Sequence changes in a minibinder against a DUF1492 domain-containing protein

The target is a DUF1492 domain-containing protein from Bacilli.

Target sequence: MEAKEYLKQTDGLQHHIDLLKIEVEQLQLQSQSVQGVEYGERISSPNRNTEAPFVRCLLRKQAVEEQIKREEEYLSSLKLDISDAIDKLDSVDERILLRARYINSSSWDEIANQLNYSLRSTHRIHAQALQHFVIPK

Starting binder sequence: SLLEEYKNKPDFKKLFKKAKKDIKDSWDEAIKYLKKQGKGGLSKKELYEEVYDLVDDKVNKYTKKLAGGNPELDGQVHDEFFDMLLDL

In silico complex, binder last:
Amino acid sequence: MEAKEYLKQTDGLQHHIDLLKIEVEQLQLQSQSVQGVEYGERISSPNRNTEAPFVRCLLRKQAVEEQIKREEEYLSSLKLDISDAIDKLDSVDERILLRARYINSSSWDEIANQLNYSLRSTHRIHAQALQHFVIPK
Amino acid sequence: SLLEEYKNKPDFKKLFKKAKKDIKDSWDEAIKYLKKQGKGGLSKKELYEEVYDLVDDKVNKYTKKLAGGNPELDGQVHDEFFDMLLDL
Repeated sequence: MEAKEYLKQTDGLQHHIDLLKIEVEQLQLQSQSVQGVEYGERISSPNRNTEAPFVRCLLRKQAVEEQIKREEEYLSSLKLDISDAIDKLDSVDERILLRARYINSSSWDEIANQLNYSLRSTHRIHAQALQHFVIPK
Repeated sequence: SLLEEYKNKPDFKKLFKKAKKDIKDSWDEAIKYLKKQGKGGLSKKELYEEVYDLVDDKVNKYTKKLAGGNPELDGQVHDEFFDMLLDL
């Protein structure tokens, strides 16, 4: 695994968590629709099958919520591991750059402004930082 | 500059020309990819942000190879490649 691939893992994980949160919202809306039918305008044989779909919907929502919790804990742990690895770099500029880019999701222009360097110098520091970066075990 | 001195050396000149072409081709491919994804309306600056991560590894590998461990030459080669890309 290359240093940049390692440093970018948080982006993919965050995106997946965001999708799971959307799924929870959809399951919540679905459960409210089933509940509305139970209170709704039909009285014919309502009940035995309605409990099963409502319960399955809620159990699925709960399972996705638990997955979100596990992935958020992993993401937090990964960010700490990345932060510790960045702190092992000897260069202050390299530490600032990698943290700004891969922890704080800053654009290259924002990083250049923060470091008070040209865009070219900022990219040069990025290349040096990746070369010096040691992936934690 | 040190880079201008090294451009007169046949082996360096040959690799430098190859590197410029390969880097530019990779950049053009990345731009085509983004246009297929519906991002053809991005400004030049926004395209640069999207494409940088796709090509920086190749730029850095060529720069290291061309510089041969010379830090002054490394910086000058790196700047030349990114000046080229910023002008696209």

Every structure and effect described here is a computed prediction, and none rests on a binding measurement.

Mutant 1. K45R changes a lysine in binder helix 3 that lies against the target's Asp109 and forms a salt bridge with it. Predicted affinity increases over the starting design, and this mutant becomes the current lead. Arg45 keeps the salt bridge but not the close packing. Its broader charged group may pair better with the carboxylate, though the contacts alone do not explain the gain.

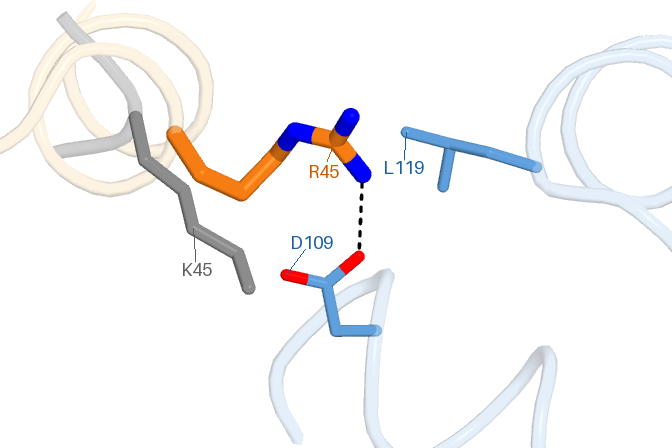
K45R beside target Asp109 and Leu119, with the old side chain in gray, the new one in orange and target residues in blue. Only one of the repeated predictions is pictured each time, with dashes for its possible hydrogen bonds; some don't hold up in repeat predictions, and the text doesn't count them.

Mutant 2. Y52M replaces a helix 3 tyrosine that touches target Trp108 and both touches and hydrogen-bonds to His123 and His126. Predicted affinity decreases, so Tyr52 stays. Met52 reaches only His123, although binder Tyr48 now meets Trp108. A flexible thioether probably cannot stand in for a broad ring with a hydroxyl among these aromatic residues.

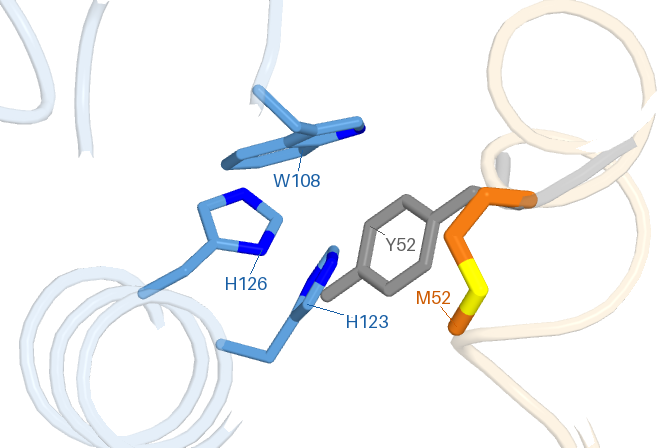
Y52M with target Trp108, His123 and His126.

Mutant 3. In binder helix 4, F82V shrinks a phenylalanine that rests on target His123. Predicted affinity increases greatly, and the change is carried forward. Val82 touches target Arg120 as well as His123, and binder His78 gains target Ala127, while binder Tyr52 loses target His126. The compact side chain may let helix 4 settle more comfortably against the target.

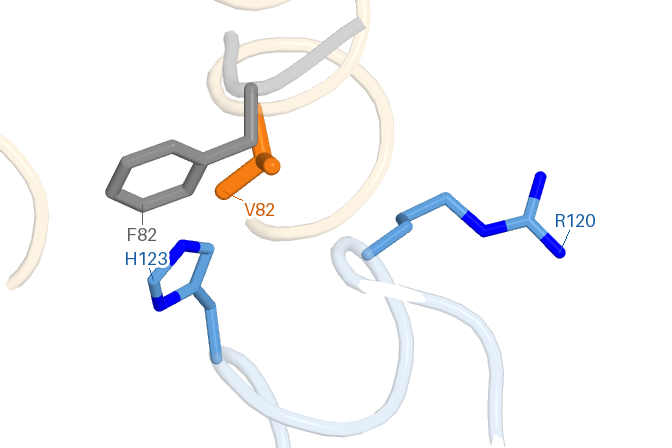
F82V with target Arg120 and His123.

Mutant 4. E49L/Y52E alters helix 3, where Glu49 pairs with target Arg101, touches Ser107 and hydrogen-bonds to the Trp108 backbone, and Tyr52 lies against target Trp108 and His123. The decrease in predicted affinity is large, and neither change is kept. The mutant cannot be placed reliably on the target, so its contacts are unknown. Losing the polar anchor, the aromatic packing or both could be responsible.

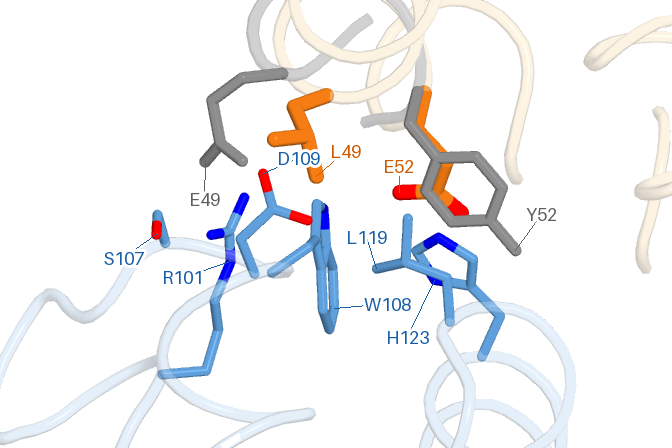
E49L/Y52E overlaid on the current lead's pose, with target Arg101, Ser107, Trp108, Asp109, Leu119 and His123.

Mutant 5. H78S/D79N changes neighbors in helix 4: His78 touches target His123 and Ala127, and Asp79 forms salt bridges with target Arg120 and Arg124. Predicted affinity decreases sharply, and the current lead stands. Ser78 only grazes Arg124, while the neutral Asn79 touches Arg120 and hydrogen-bonds to Arg124. Lost packing and lost charge pairing are both plausible causes, and this mutant does not separate them.

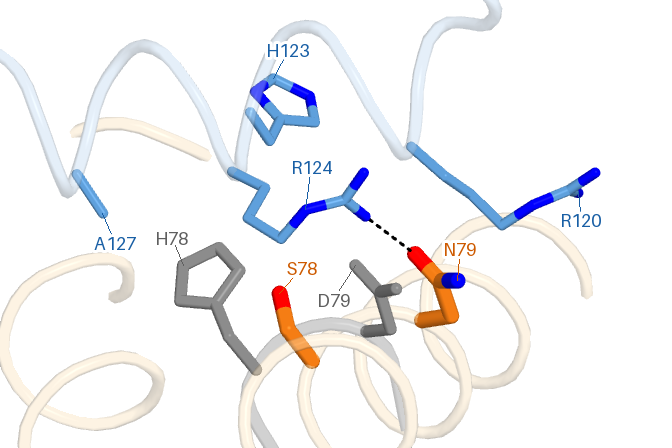
H78S/D79N with target Arg120, His123, Arg124 and Ala127.

Mutant 6. D79I replaces only the binder aspartate that pairs with target Arg120 and Arg124. Predicted affinity decreases, and Asp79 is retained. Ile79 still rests against Arg120. Binder Asp74 picks up a salt bridge to Arg124 and binder Leu86 meets Arg120, but these apparently do not make up for the missing negative charge at position 79.

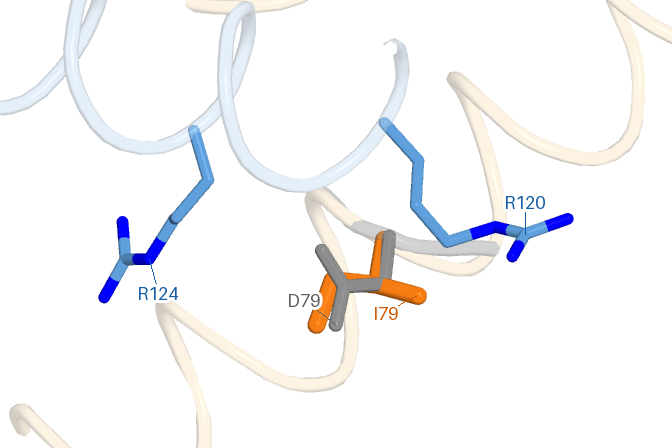
D79I with target Arg120 and Arg124.

Mutant 7. D56A trims a helix 3 aspartate that sits against target Lys4 in a salt bridge. The result is a large decrease in predicted affinity, so the change is dropped. Ala56 hardly reaches the lysine, which suggests that the charge pair holds an important part of the interface together.

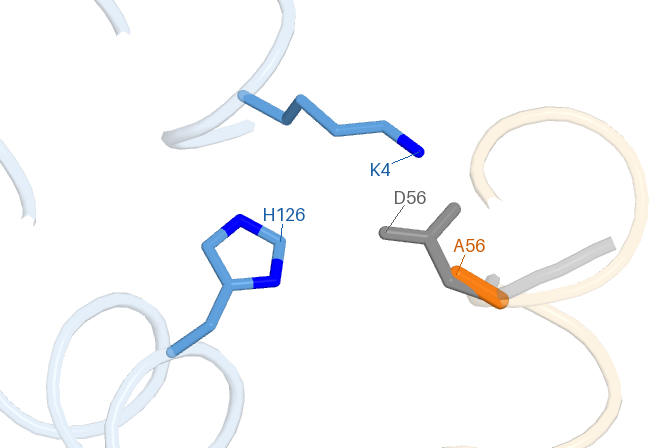
D56A with target Lys4 and His126.

Mutant 8. N60W puts tryptophan in place of a helix 3 asparagine that only brushes target Ala127 and Leu130. Predicted affinity decreases greatly, and Asn60 stays. Trp60 does pack against those residues, so the contacts do not account for the loss. The bulky ring may be hard to accommodate without strain.

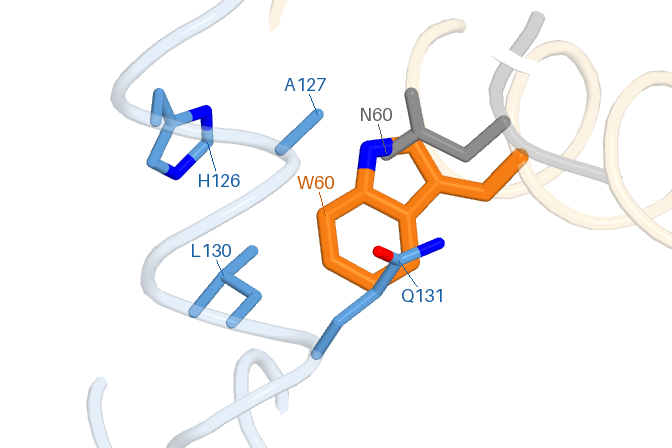
N60W with target His126, Ala127, Leu130 and Gln131.

Mutant 9. D53E/L86D spans two binder helices. Asp53 in helix 3 pairs with target Arg101 and has a backbone hydrogen bond with Lys4, while Leu86 in helix 4 touches target Leu119. Predicted affinity decreases, and the pair is set aside. Glu53 keeps those interactions, adds packing with target Lys4, Tyr102, Trp108 and His126, and hydrogen-bonds to Tyr102. Asp86 nearly loses Leu119, and binder His78 leaves target Ala127. A charge beside a hydrophobic leucine may be the cost, but neither change is tested alone.

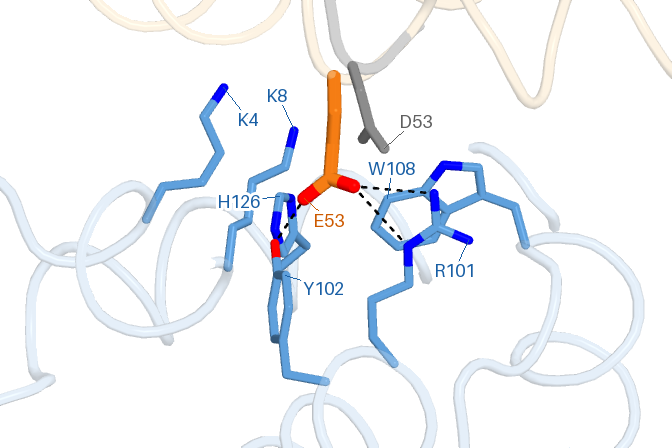
D53E with target Lys4, Lys8, Arg101, Tyr102, Trp108 and His126.

Mutant 10. R45K/L86M restores lysine opposite target Asp109 and replaces the leucine touching target Leu119. Predicted affinity is essentially unchanged, and the current lead remains. Lys45 keeps the salt bridge, and Met86 reaches target Arg120 as well as Leu119. Both changes conserve the local chemistry, although a gain from methionine could be masking the loss of arginine's earlier advantage.

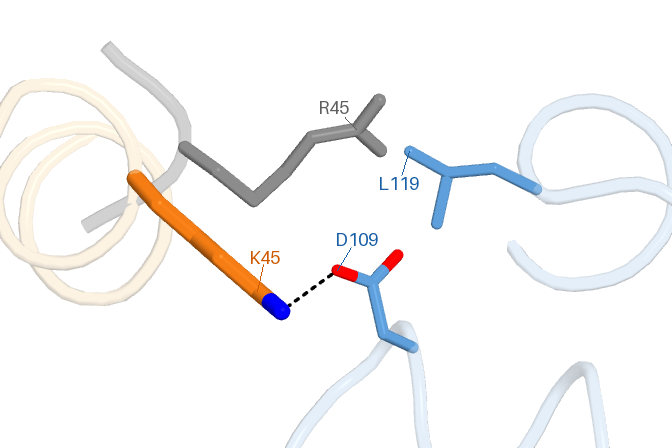
R45K with target Asp109 and Leu119.

Mutant 11. E49A/D53W replaces the helix 3 acids that pair with target Arg101 and also hydrogen-bond to target Trp108 and Lys4, respectively. Predicted affinity decreases steeply, and neither change goes forward. No dependable binding arrangement emerges. Arg101 may be left without a partner, or the tryptophan may crowd the site.

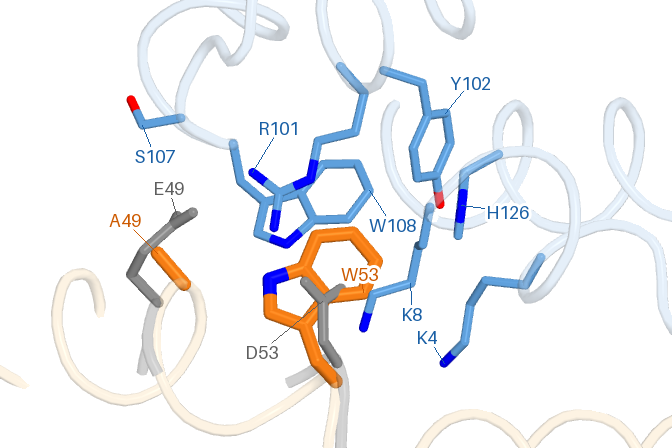
E49A/D53W overlaid on the current lead's pose, with target Lys4, Lys8, Arg101, Tyr102, Ser107, Trp108 and His126.

Mutant 12. P71E/D74F changes two helix 4 residues that have no consistent contact with the target. Predicted affinity increases, and both changes join the current lead. Phe74 lies across target Ala127, Gln128 and Gln131, while Glu71 just skims target His132. Binder Asp56 loses its packing against target Lys4 but keeps the salt bridge. The ring probably extends the buried surface, and removing proline may steady the helix, but the credit cannot be divided.

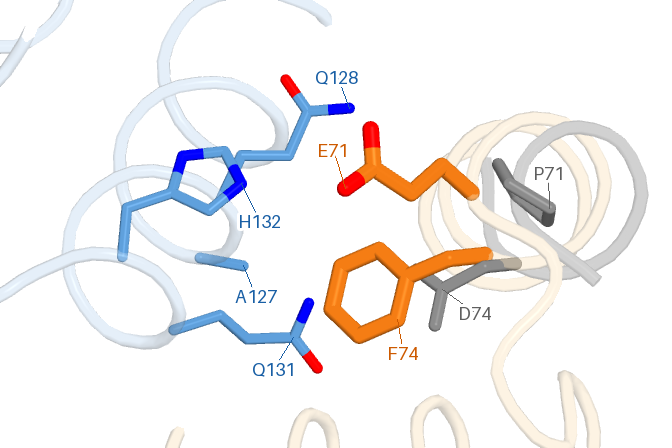
P71E/D74F with target Ala127, Gln128, Gln131 and His132.

Mutant 13. D79L puts leucine at the helix 4 position that pairs with target Arg120 and Arg124. A decrease in predicted affinity follows, so Asp79 stays. Leu79 touches only Arg120, and binder Phe74 loses target Gln128. As with isoleucine, hydrophobic contact seems a poor substitute for a carboxylate beside these arginines.

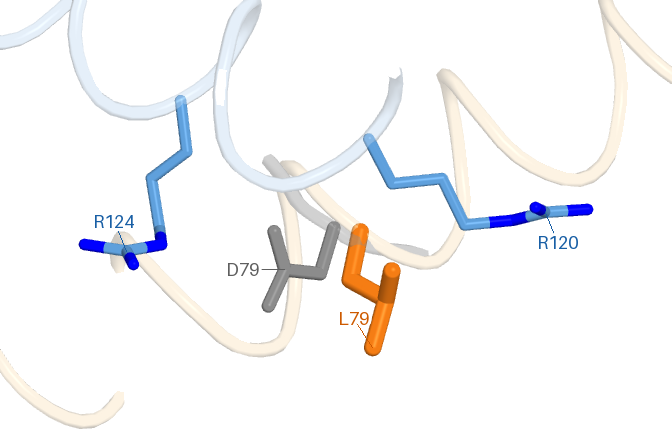
D79L with target Arg120 and Arg124.

Mutant 14. D53F/D83Q replaces the helix 3 aspartate paired with target Arg101 and a helix 4 aspartate paired with target Arg120. Predicted affinity decreases, leaving the current lead in place. Phe53 keeps the backbone hydrogen bond and lies against target Lys4, Lys8, Arg101 and Trp108, while Gln83 touches and hydrogen-bonds to Arg120. Elsewhere in the binder, Arg45 gains packing against target Asp109, Tyr52 loses Trp108, and Asp79 loses its bridge to Arg120. The added packing likely fails to repay the lost charge pairs.

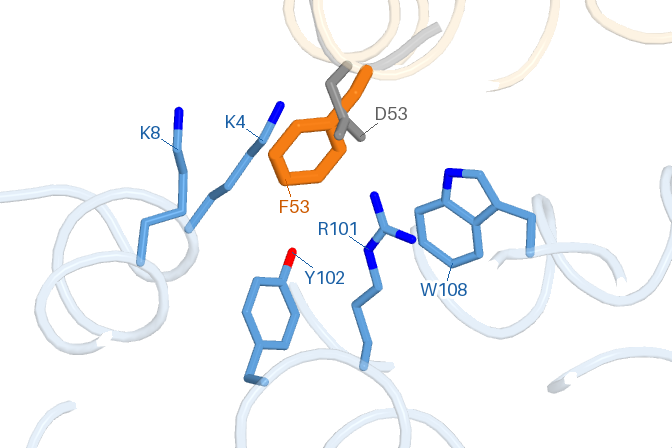
D53F with target Lys4, Lys8, Arg101, Tyr102 and Trp108.

Mutant 15. Y48H/E49D changes adjacent helix 3 residues. Tyr48 touches target Leu119 and His123 and hydrogen-bonds to the latter, and Glu49 engages target Arg101, Ser107 and Trp108. Predicted affinity holds about level, and the pair is not adopted. His48 keeps the Leu119 contact and the hydrogen bond, Asp49 keeps the salt bridge and backbone bond, and binder Asp56 regains packing against target Lys4. Preserving the polar interactions appears to be enough.

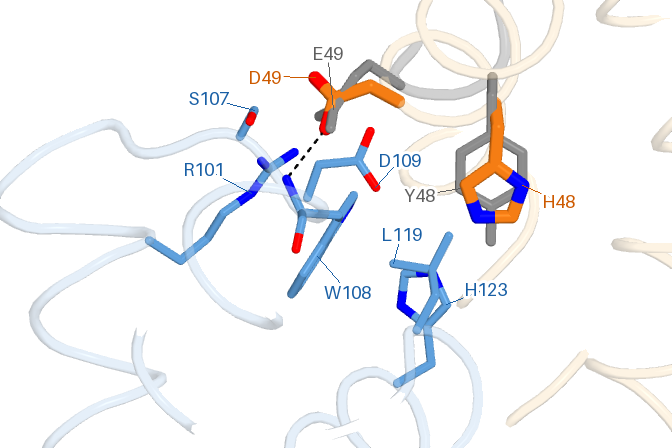
Y48H/E49D with target Arg101, Ser107, Trp108, Asp109, Leu119 and His123.

Mutant 16. D57W replaces another helix 3 aspartate that forms a salt bridge with target Lys4. There is little change in predicted affinity, and Asp57 stays. Trp57 makes no lasting contact with the target. This bridge seems dispensable, perhaps because binder Asp56 still pairs with the same lysine.

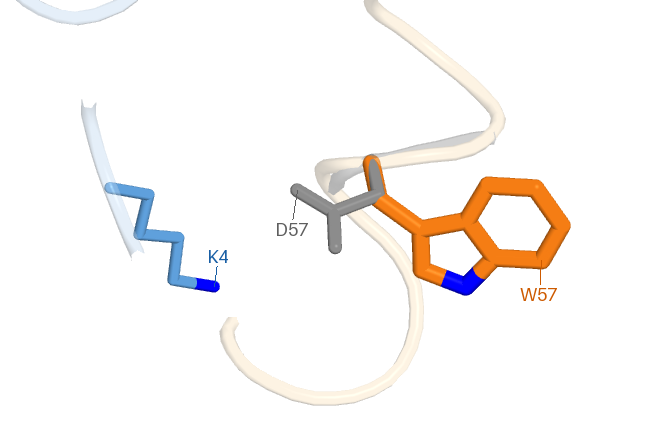
D57W with target Lys4.

Mutant 17. E49D, now on its own, shortens the binder acid that meets target Arg101, Ser107 and Trp108. Predicted affinity stays about the same, and the current lead keeps Glu49. Asp49 reproduces the glutamate's contacts, and binder Tyr48 gains contact with Trp108. The carboxylate seems to matter more here than side-chain length.

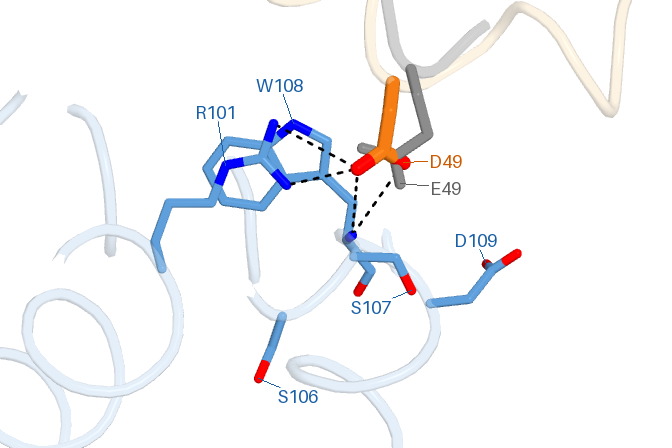
E49D with target Arg101, Ser106, Ser107, Trp108 and Asp109.

The best design overall is mutant 12, which carries K45R/P71E/D74F/F82V relative to the start. Its predicted affinity is far higher than the starting design's, and its interface is modelled with confidence.

Final binder sequence: SLLEEYKNKPDFKKLFKKAKKDIKDSWDEAIKYLKKQGKGGLSKRELYEEVYDLVDDKVNKYTKKLAGGNEELFGQVHDEFVDMLLDL

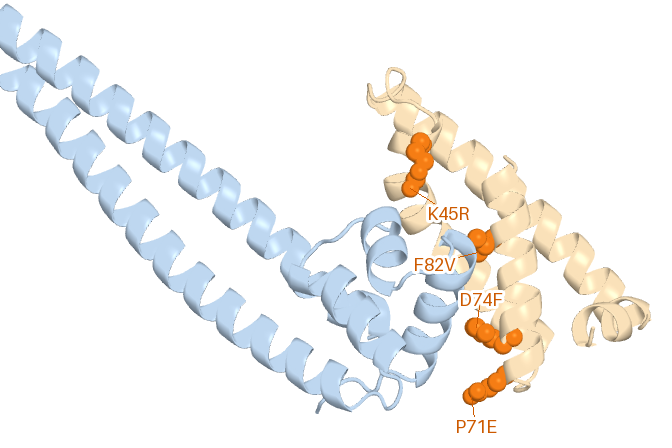
The final complex, with the target in pale blue, the binder in pale orange and the side chains that differ from the start as orange spheres.

The predictions favor a binder that meets this target's basic residues with acids and surrounds its His123 with close packing. On binder helix 3, that means Asp56 for target Lys4, and Glu or Asp at 49 together with Asp53 for target Arg101, although position 53 is only varied alongside other changes. Tyrosine is preferred at 52, against target Trp108 and His123, and arginine at 45, opposite target Asp109. Position 48 accepts Tyr or, alongside Asp49, His as a hydrogen-bond partner, and position 57 tolerates losing its charge.

On binder helix 4, the predictions favor Asp79 for target Arg120 and Arg124, and compact valine over phenylalanine at 82. Paired changes also support His78, Asp83, a hydrophobic Leu or Met at 86, and Phe74 together with Glu71. They argue against hydrophobic replacements at 79, removing the acid at 56 or the ring at 52, and placing tryptophan at 60. Added contact alone does not reliably increase predicted affinity, particularly when it comes at the expense of a salt bridge.